User: A helix glutamate stands out in this site, with three binder side chains gathered around it. The target is a BPSL0067 family protein from Oxalobacteraceae, possibly a single domain of it, and the binder is a nanobody.

Target sequence: MPYTAKKNFTEQAKIFGNGQCVALVRELTGAPASSTWREGDKLVDLLEINAPIAAGTAIATFFDGRYPNWPHGNHAAIFLRWVSNGIEVFHQWKGKAPHRRVLYFGRSQAQTFLRAEHYSVVK

Starting binder: QLQLVETGGGLVKPGGSLRLSCVVSGFSNFPISIAWVRQAPGKELEWVSSIFYLLNRLYYEDSVKGRFTISTDNAKNTLYLQMSSLKPEDTAVYYCARGLSPSDVRAMSHWGQGTQVTVSS

Predicted structure:
Amino acid sequence: MPYTAKKNFTEQAKIFGNGQCVALVRELTGAPASSTWREGDKLVDLLEINAPIAAGTAIATFFDGRYPNWPHGNHAAIFLRWVSNGIEVFHQWKGKAPHRRVLYFGRSQAQTFLRAEHYSVVK
Amino acid sequence: QLQLVETGGGLVKPGGSLRLSCVVSGFSNFPISIAWVRQAPGKELEWVSSIFYLLNRLYYEDSVKGRFTISTDNAKNTLYLQMSSLKPEDTAVYYCARGLSPSDVRAMSHWGQGTQVTVSS
Repeated sequence: MPYTAKKNFTEQAKIFGNGQCVALVRELTGAPASSTWREGDKLVDLLEINAPIAAGTAIATFFDGRYPNWPHGNHAAIFLRWVSNGIEVFHQWKGKAPHRRVLYFGRSQAQTFLRAEHYSVVK
Repeated sequence: QLQLVETGGGLVKPGGSLRLSCVVSGFSNFPISIAWVRQAPGKELEWVSSIFYLLNRLYYEDSVKGRFTISTDNAKNTLYLQMSSLKPEDTAVYYCARGLSPSDVRAMSHWGQGTQVTVSS
């Protein structure tokens, strides 16, 4: 089952936990430690079949079905909605307070965590 | 601004063939999905065929499968619909449309002007 944030979560301006992306996702959705996460549906697969995904759903980049403990290159966020060329997310990272951002599809030159097609539902 | 322009429609006898073209211009964004959608006089819009660029997959409505072929020329930003074994039931205005999902006509964000295809004796 996906982990889903409560209503009105994007109106909060506070930093979540230690300020890293996983802390925001865990606090808002109740998701467990990221070492336990498994890769759910890929967003591109949901989009292909027009399957619903709730606003507030926890999403992340995965490697071999797991969320890696890498110093760089992995990211977790809250799915908000589809936009015309990507997804809008709610997230934070160390040094950057919680905010909304669009992650685009088809940016072949960009790092993995900036590319919408590399995100999957956390389960 | 994204624009879609269809060409290649016309009058053809049953059993004949036509190739429709959809030139996609005026955008810097990745297209994601483009579909062919048709509307016969007095009928609802009917999805015909799509390309989903994110996975390089092609889709066809059951009644056109085996008769119609969708293809692309990315160098020319053009999508094609090759129609063969045409039937009077294929008579419609054919649109190309851009959206996120390959088959959800209600969620298409950009539409061309349409091109008329008439199949009659």

How do they meet?

Advisor: That glutamate is target Glu48, met by binder Phe52, Arg57 and Tyr59 from CDR2, with Pro102 from CDR3 as a fourth partner. CDR1 lies against target Asn85, Phe105 and Gly106. Numbering is sequential along each chain, without an antibody scheme. Every structure and outcome here comes from computed prediction rather than measurement.

User: What is swapping the binder's serine 109 to aspartate likely to do to binding?

Advisor: Likely enhance it. Ser109 in CDR3 has no lasting partner, whereas aspartate, a good acceptor, hydrogen bonds to target Ser84. Binder Arg98 adds a bond to that serine too, though binder Asn29 loses its bond to target Asn85. This becomes the best design so far.

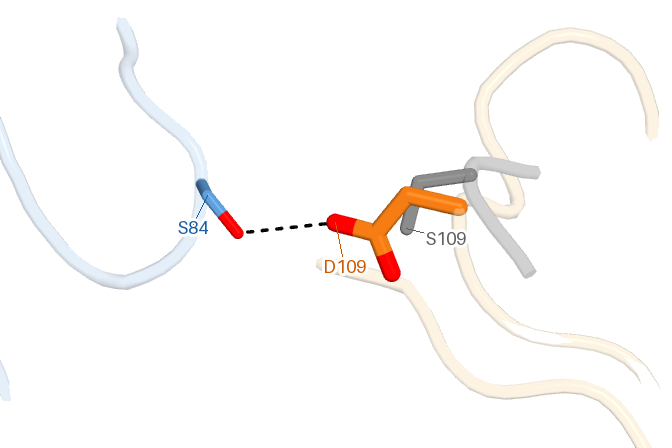
Serine 109 to aspartate beside target Ser84, with the old side chain gray, the new one orange and the target blue. Each close-up shows one of several predicted models, with close polar atoms joined by dashes; a bond that most other predictions lack is treated as absent in the text.

User: Do tyrosine 59 to leucine and aspartate 109 to asparagine strengthen that design's predicted hold?

Advisor: No, predicted binding gets much weaker, and no reliable pose emerges. Leucine cannot make Tyr59's hydrogen bond to target Glu48, which may matter, but the two swaps cannot be separated. Neither is kept.

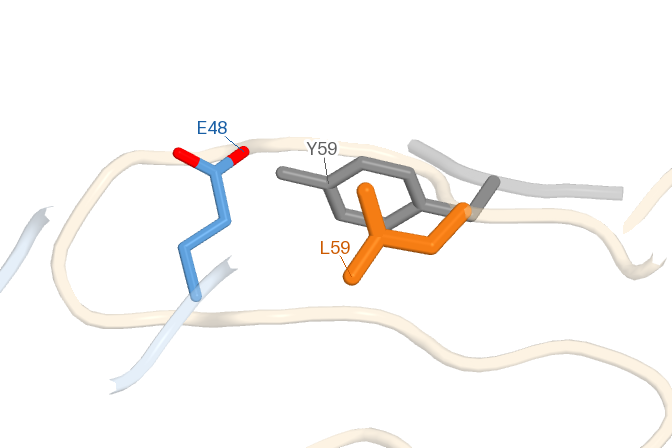
Tyrosine 59 to leucine beside target Glu48.

User: Do asparagine 29 to threonine and leucine 54 to valine give better predicted affinity than the best design so far?

Advisor: No, far poorer predicted affinity. Beforehand, binder Asn29 rests on target Asn85, and binder Leu54 on target Val44 and Phe105. A shorter valine might not span that hydrophobic pair, but the variant's placement is too uncertain to tell.

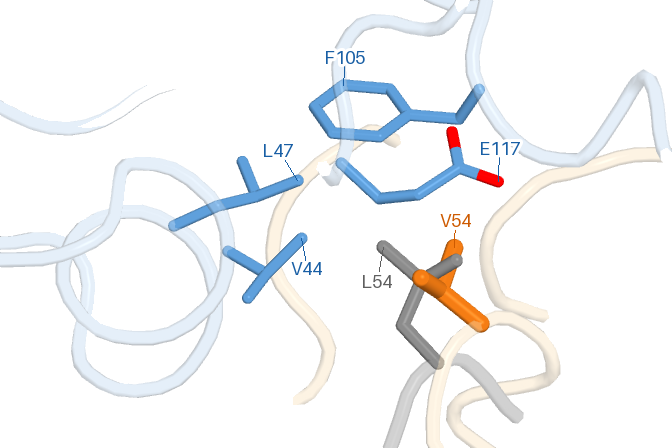
Leucine 54 to valine near target Val44, Leu47 and Phe105.

User: Should the variant with phenylalanine 30 to valine and serine 103 to threonine be considered a downgrade?

Advisor: No, a predicted upgrade, and both swaps carry forward. Phe30 lies against target Gly106, while Val30 only grazes target Phe105 and Gly106. Binder Asn29 now reaches target Gly106 and bonds to the Phe105 backbone, perhaps using the freed room. Position 103 has no steady contact either way, and neither swap can take sole credit.

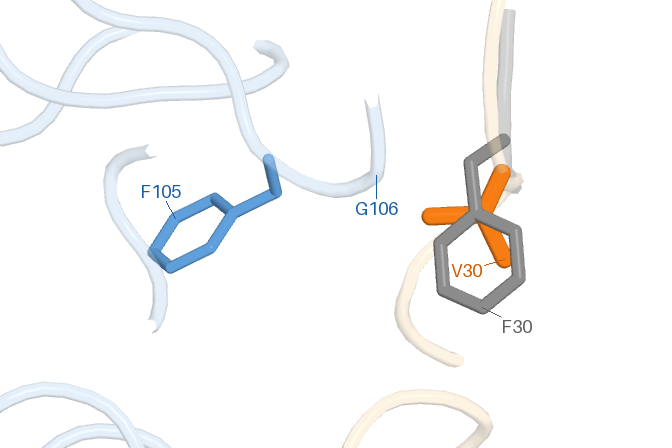
Phenylalanine 30 to valine near target Phe105 and Gly106.

User: What are leucine 55 to isoleucine and arginine 98 to tyrosine likely to do to binding?

Advisor: Likely diminish it greatly, leaving no dependable pose. Binder Leu55 touches target Val44, and binder Arg98 bonds to both backbone and side chain of target Ser84. Tyrosine probably cannot replace arginine's several hydrogen bond donors, though isoleucine may also contribute.

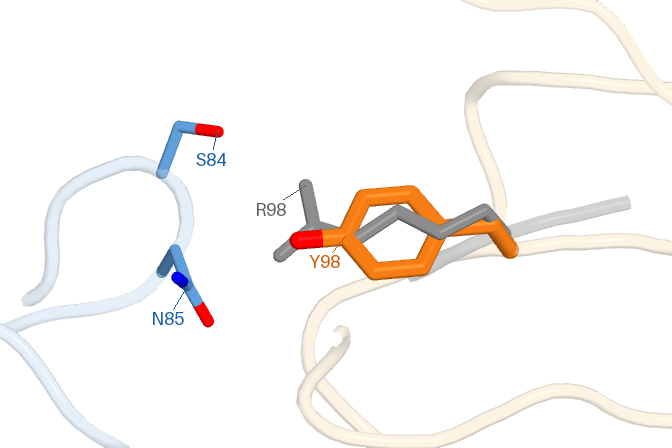
Arginine 98 to tyrosine near target Ser84 and Asn85.

User: Do leucine 55 to histidine and proline 102 to alanine strengthen the modelled grip?

Advisor: No, modelled binding gets weaker. His55 keeps target Val44 and adds hydrogen bonds to target Asp45 and Glu48, while Ala102 stays against Glu48 and adds a backbone bond. However, binder Leu100 leaves target Leu47, and binder Asn29 leaves target Phe105 and Gly106. The new bonds may not repay those losses.

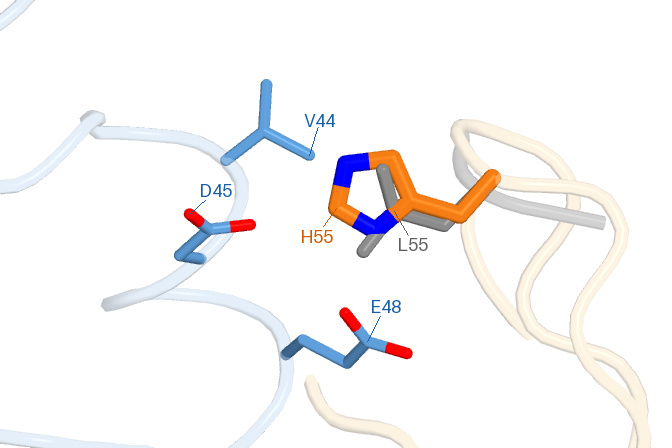
Leucine 55 to histidine near target Val44, Asp45 and Glu48.

User: Do isoleucine 32 to leucine and leucine 55 to glycine improve the expected affinity?

Advisor: No, expected affinity is far poorer. Leu32 keeps target Phe105, reaches target Val44 and trades packing on target Asn85 for a backbone bond. Gly55 has no side chain to cover Val44, and binder Leu54 loses that contact too, suggesting a loosened hydrophobic patch.

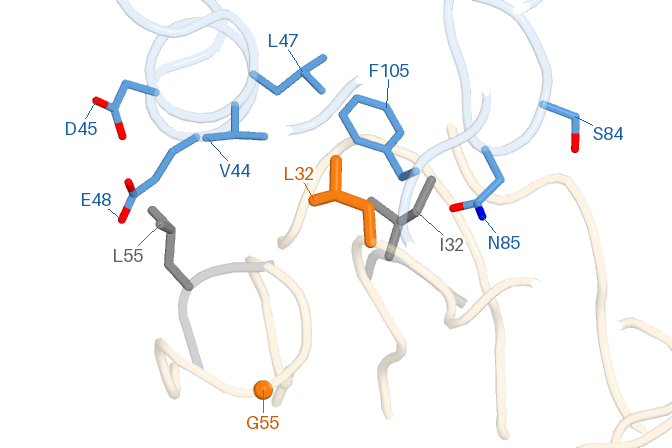
Isoleucine 32 to leucine and leucine 55 to glycine near target Val44, Asn85 and Phe105.

User: Is leucine 54 to glycine with leucine 55 to phenylalanine a downgrade from the best design so far?

Advisor: Yes, a large predicted downgrade. The two leucines cover target Val44 and Phe105 between them, and neither replacement keeps a steady contact. A larger ring next door apparently cannot make up for the missing side chain.

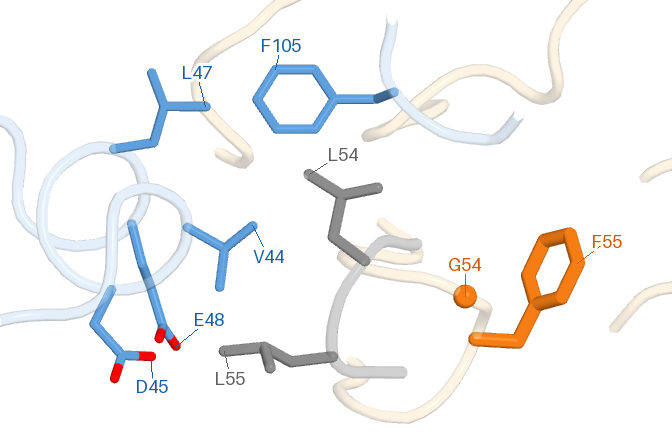
Leucine 54 to glycine and leucine 55 to phenylalanine near target Val44, Glu48 and Phe105.

User: What is the likely effect of asparagine 29 to glutamate with serine 101 to tyrosine?

Advisor: Binding likely diminishes. Glu29 forms a salt bridge with target Arg107, and Tyr101 lies against target Leu47 and Asn50. But the original residues' hydrogen bonds to the backbones of target Phe105 and Leu47 disappear. Salt bridges compete with water, so this one may offer little in return.

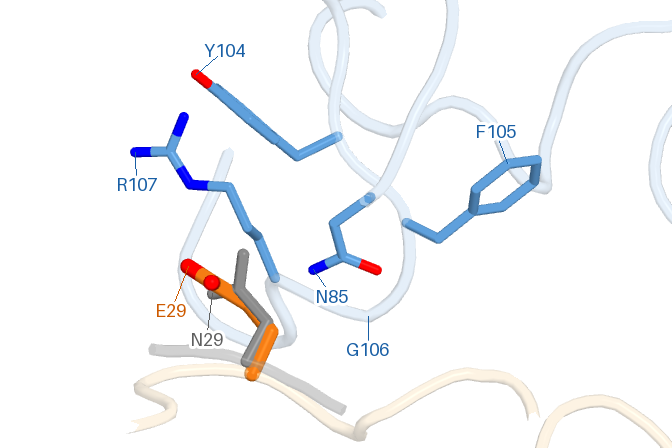
Asparagine 29 to glutamate near target Phe105, Gly106 and Arg107.

User: Do isoleucine 32 to leucine and serine 101 to asparagine tighten the predicted hold?

Advisor: No, predicted binding weakens. Leu32 touches target Asn85 and Phe105 as isoleucine does. Asn101 keeps serine's contacts with target Leu47 and Asn50 and adds a bond to the target Glu48 backbone. The contacts do not explain the decline.

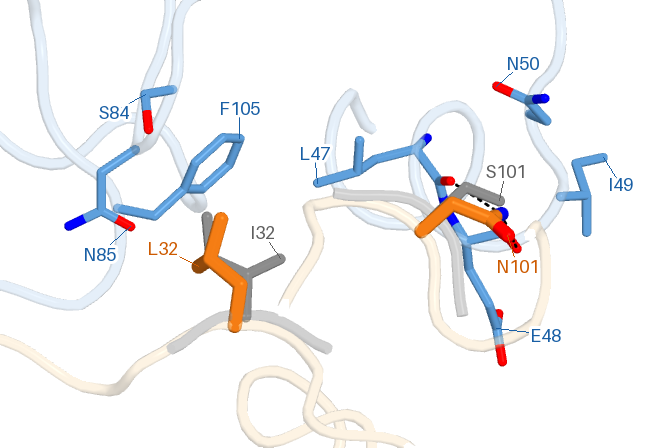
Isoleucine 32 to leucine and serine 101 to asparagine near target Leu47, Glu48, Asn50, Asn85 and Phe105.

User: Do asparagine 29 to valine and serine 101 to glycine give better computed affinity?

Advisor: No, computed affinity is about equal, so the best design so far stands. Both positions lose their bonds to the target backbone, while binder Leu55 gains target Glu48 and binder Leu100 gains target Ser84 and Asn85. Those bonds seem dispensable, at least when other packing fills in.

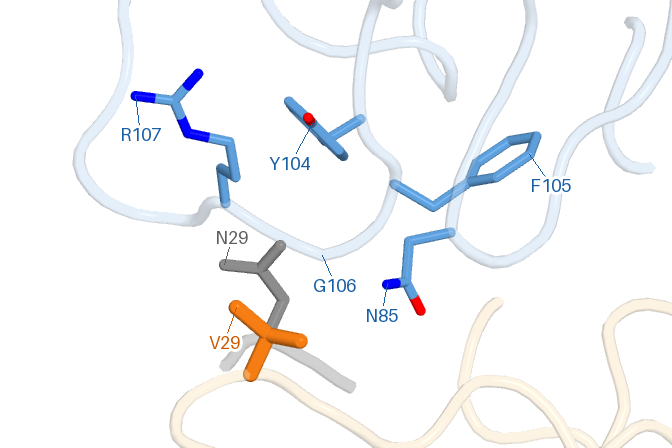
Asparagine 29 to valine near target Phe105, Gly106 and Arg107.

User: Should phenylalanine 52 to asparagine with arginine 98 to tyrosine count as a downgrade?

Advisor: Yes, a large one in prediction, with no trustworthy pose. The swaps remove a ring resting on target Leu47 and Glu48 and the arginine bonded to target Ser84. Both variants carrying Tyr98 fare badly, although neither isolates it.

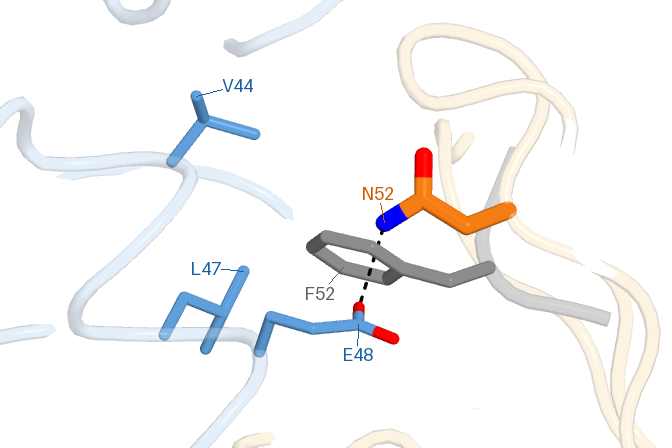
Phenylalanine 52 to asparagine near target Val44, Leu47 and Glu48.

User: What are leucine 100 to valine and serine 101 to threonine likely to do?

Advisor: Likely diminish binding sharply. Val100 touches target Ser84 in place of Leu47. Thr101 lies against target Leu47 and Asn50 but lacks serine's bond to the backbone, and binder Asn29 loses target Phe105 and Gly106. Two adjacent side chains that branch near the backbone may suit this loop poorly.

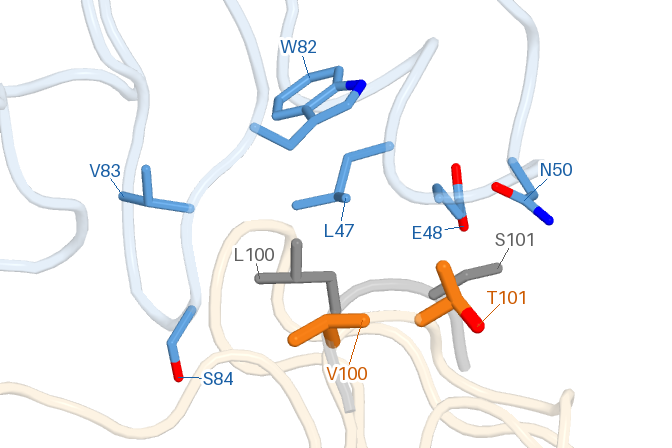
Leucine 100 to valine and serine 101 to threonine near target Leu47, Asn50 and Ser84.

User: Do asparagine 29 to valine and isoleucine 32 to leucine strengthen modelled binding?

Advisor: No, modelled binding is much weaker. Val29 gives up target Phe105, Gly106 and Arg107 and merely brushes target Asn85, while Leu32 keeps isoleucine's partners. Val29 is tolerated alongside Gly101, whereas every Leu32 variant falls behind. That suggests isoleucine's shape matters, though the contacts do not show why.

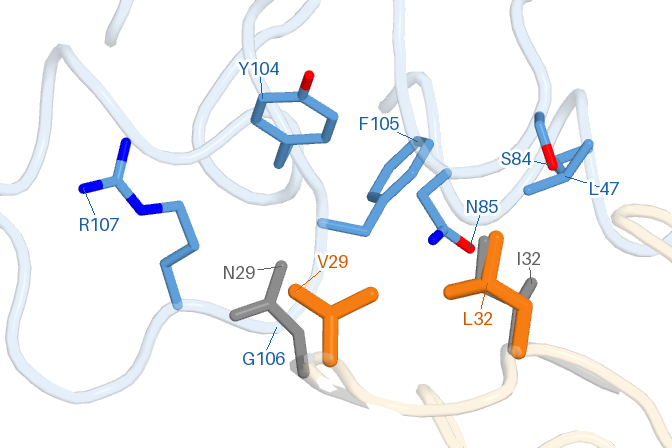
Asparagine 29 to valine and isoleucine 32 to leucine near target Asn85, Phe105 and Arg107.

User: Do tyrosine 59 to lysine and aspartate 104 to asparagine give better predicted affinity than the best design so far?

Advisor: Yes, better predicted affinity, and both swaps carry forward. Lys59 replaces a hydrogen bond to target Glu48 with a salt bridge. Asn104 keeps the bond to target Asn50 and also nestles against it. Binder Leu100 gains target Ser84 and Phe105, and binder Asp109 bonds to Ser84 again, although binder Asn29 loses target Phe105 and Gly106. Both swaps make the binder more positive, which plausibly suits the acidic helix.

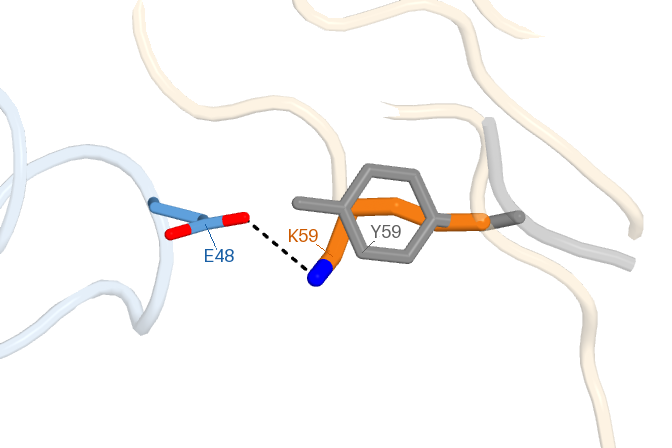
Tyrosine 59 to lysine beside target Glu48.

User: Is leucine 55 to histidine with serine 101 to tyrosine a downgrade from that design?

Advisor: Yes, a large predicted downgrade, and the binder has no convincing placement. The swaps replace a leucine resting on target Val44 and a serine bonded to the target Leu47 backbone. Each also appears in an earlier losing variant, but their shares remain unclear.

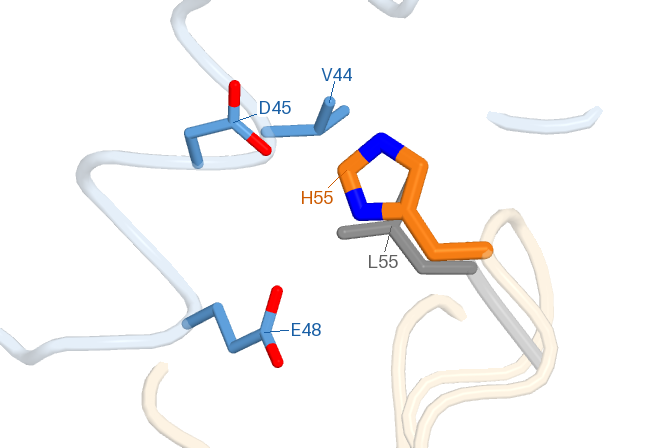
Leucine 55 to histidine near target Val44, Asp45 and Glu48.

User: What are arginine 57 to histidine and aspartate 109 to threonine likely to do to binding?

Advisor: Likely diminish it. Histidine, usually neutral, offers target Glu48 a hydrogen bond in place of arginine's salt bridge. Thr109 loses target Ser84, and binder Arg98 loses its bond to that side chain too. Either region could account for the drop.

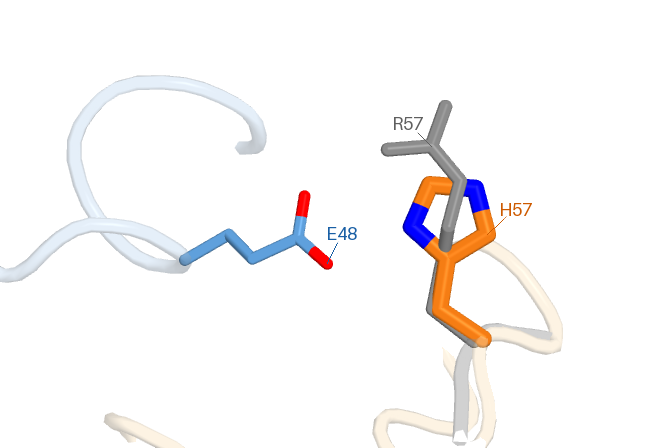
Arginine 57 to histidine beside target Glu48.

User: Which design is best overall?

Advisor: The one combining serine 109 to aspartate, phenylalanine 30 to valine, serine 103 to threonine, tyrosine 59 to lysine and aspartate 104 to asparagine. It is predicted to bind far better than the start, with a confidently modelled interface.

Final binder: QLQLVETGGGLVKPGGSLRLSCVVSGFSNVPISIAWVRQAPGKELEWVSSIFYLLNRLKYEDSVKGRFTISTDNAKNTLYLQMSSLKPEDTAVYYCARGLSPTNVRAMDHWGQGTQVTVSS

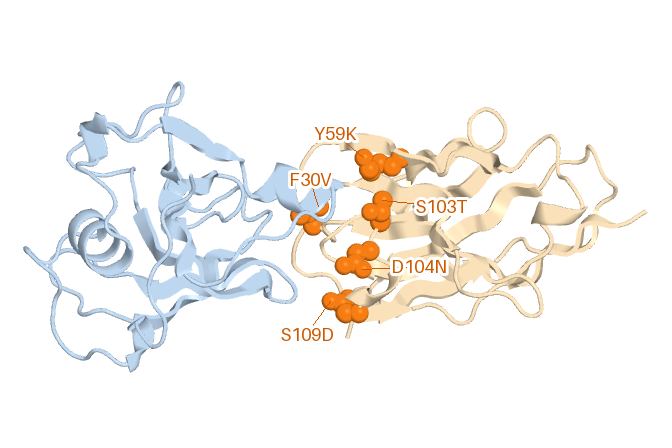
The final complex, with the target pale blue, the binder pale orange and side chains that differ from the start as orange spheres.

User: What does this target want from a binder?

Advisor: The predictions favor positive side chains at binder positions 57 and 59, paired with target Glu48. They favor hydrophobic cover over target Val44, Leu47 and Phe105, supplied by binder Ile32, Phe52, Leu54, Leu55 and Leu100. The polar loops suit hydrogen bonding partners: binder Arg98 and Asp109 for target Ser84, and binder Asn104 for target Asn50. Only Asp109 is tested alone, so the other preferences are inferred from paired swaps.

Smaller residues appear to suit binder positions 30 and 101, with valine at the first and serine or glycine at the second. The predictions argue against leucine at 32, tyrosine at 98, extra bulk at 101, and shrinking or reshaping the leucines at 54, 55 and 100. They also argue against giving up hydrophobic packing merely to add hydrogen bonds.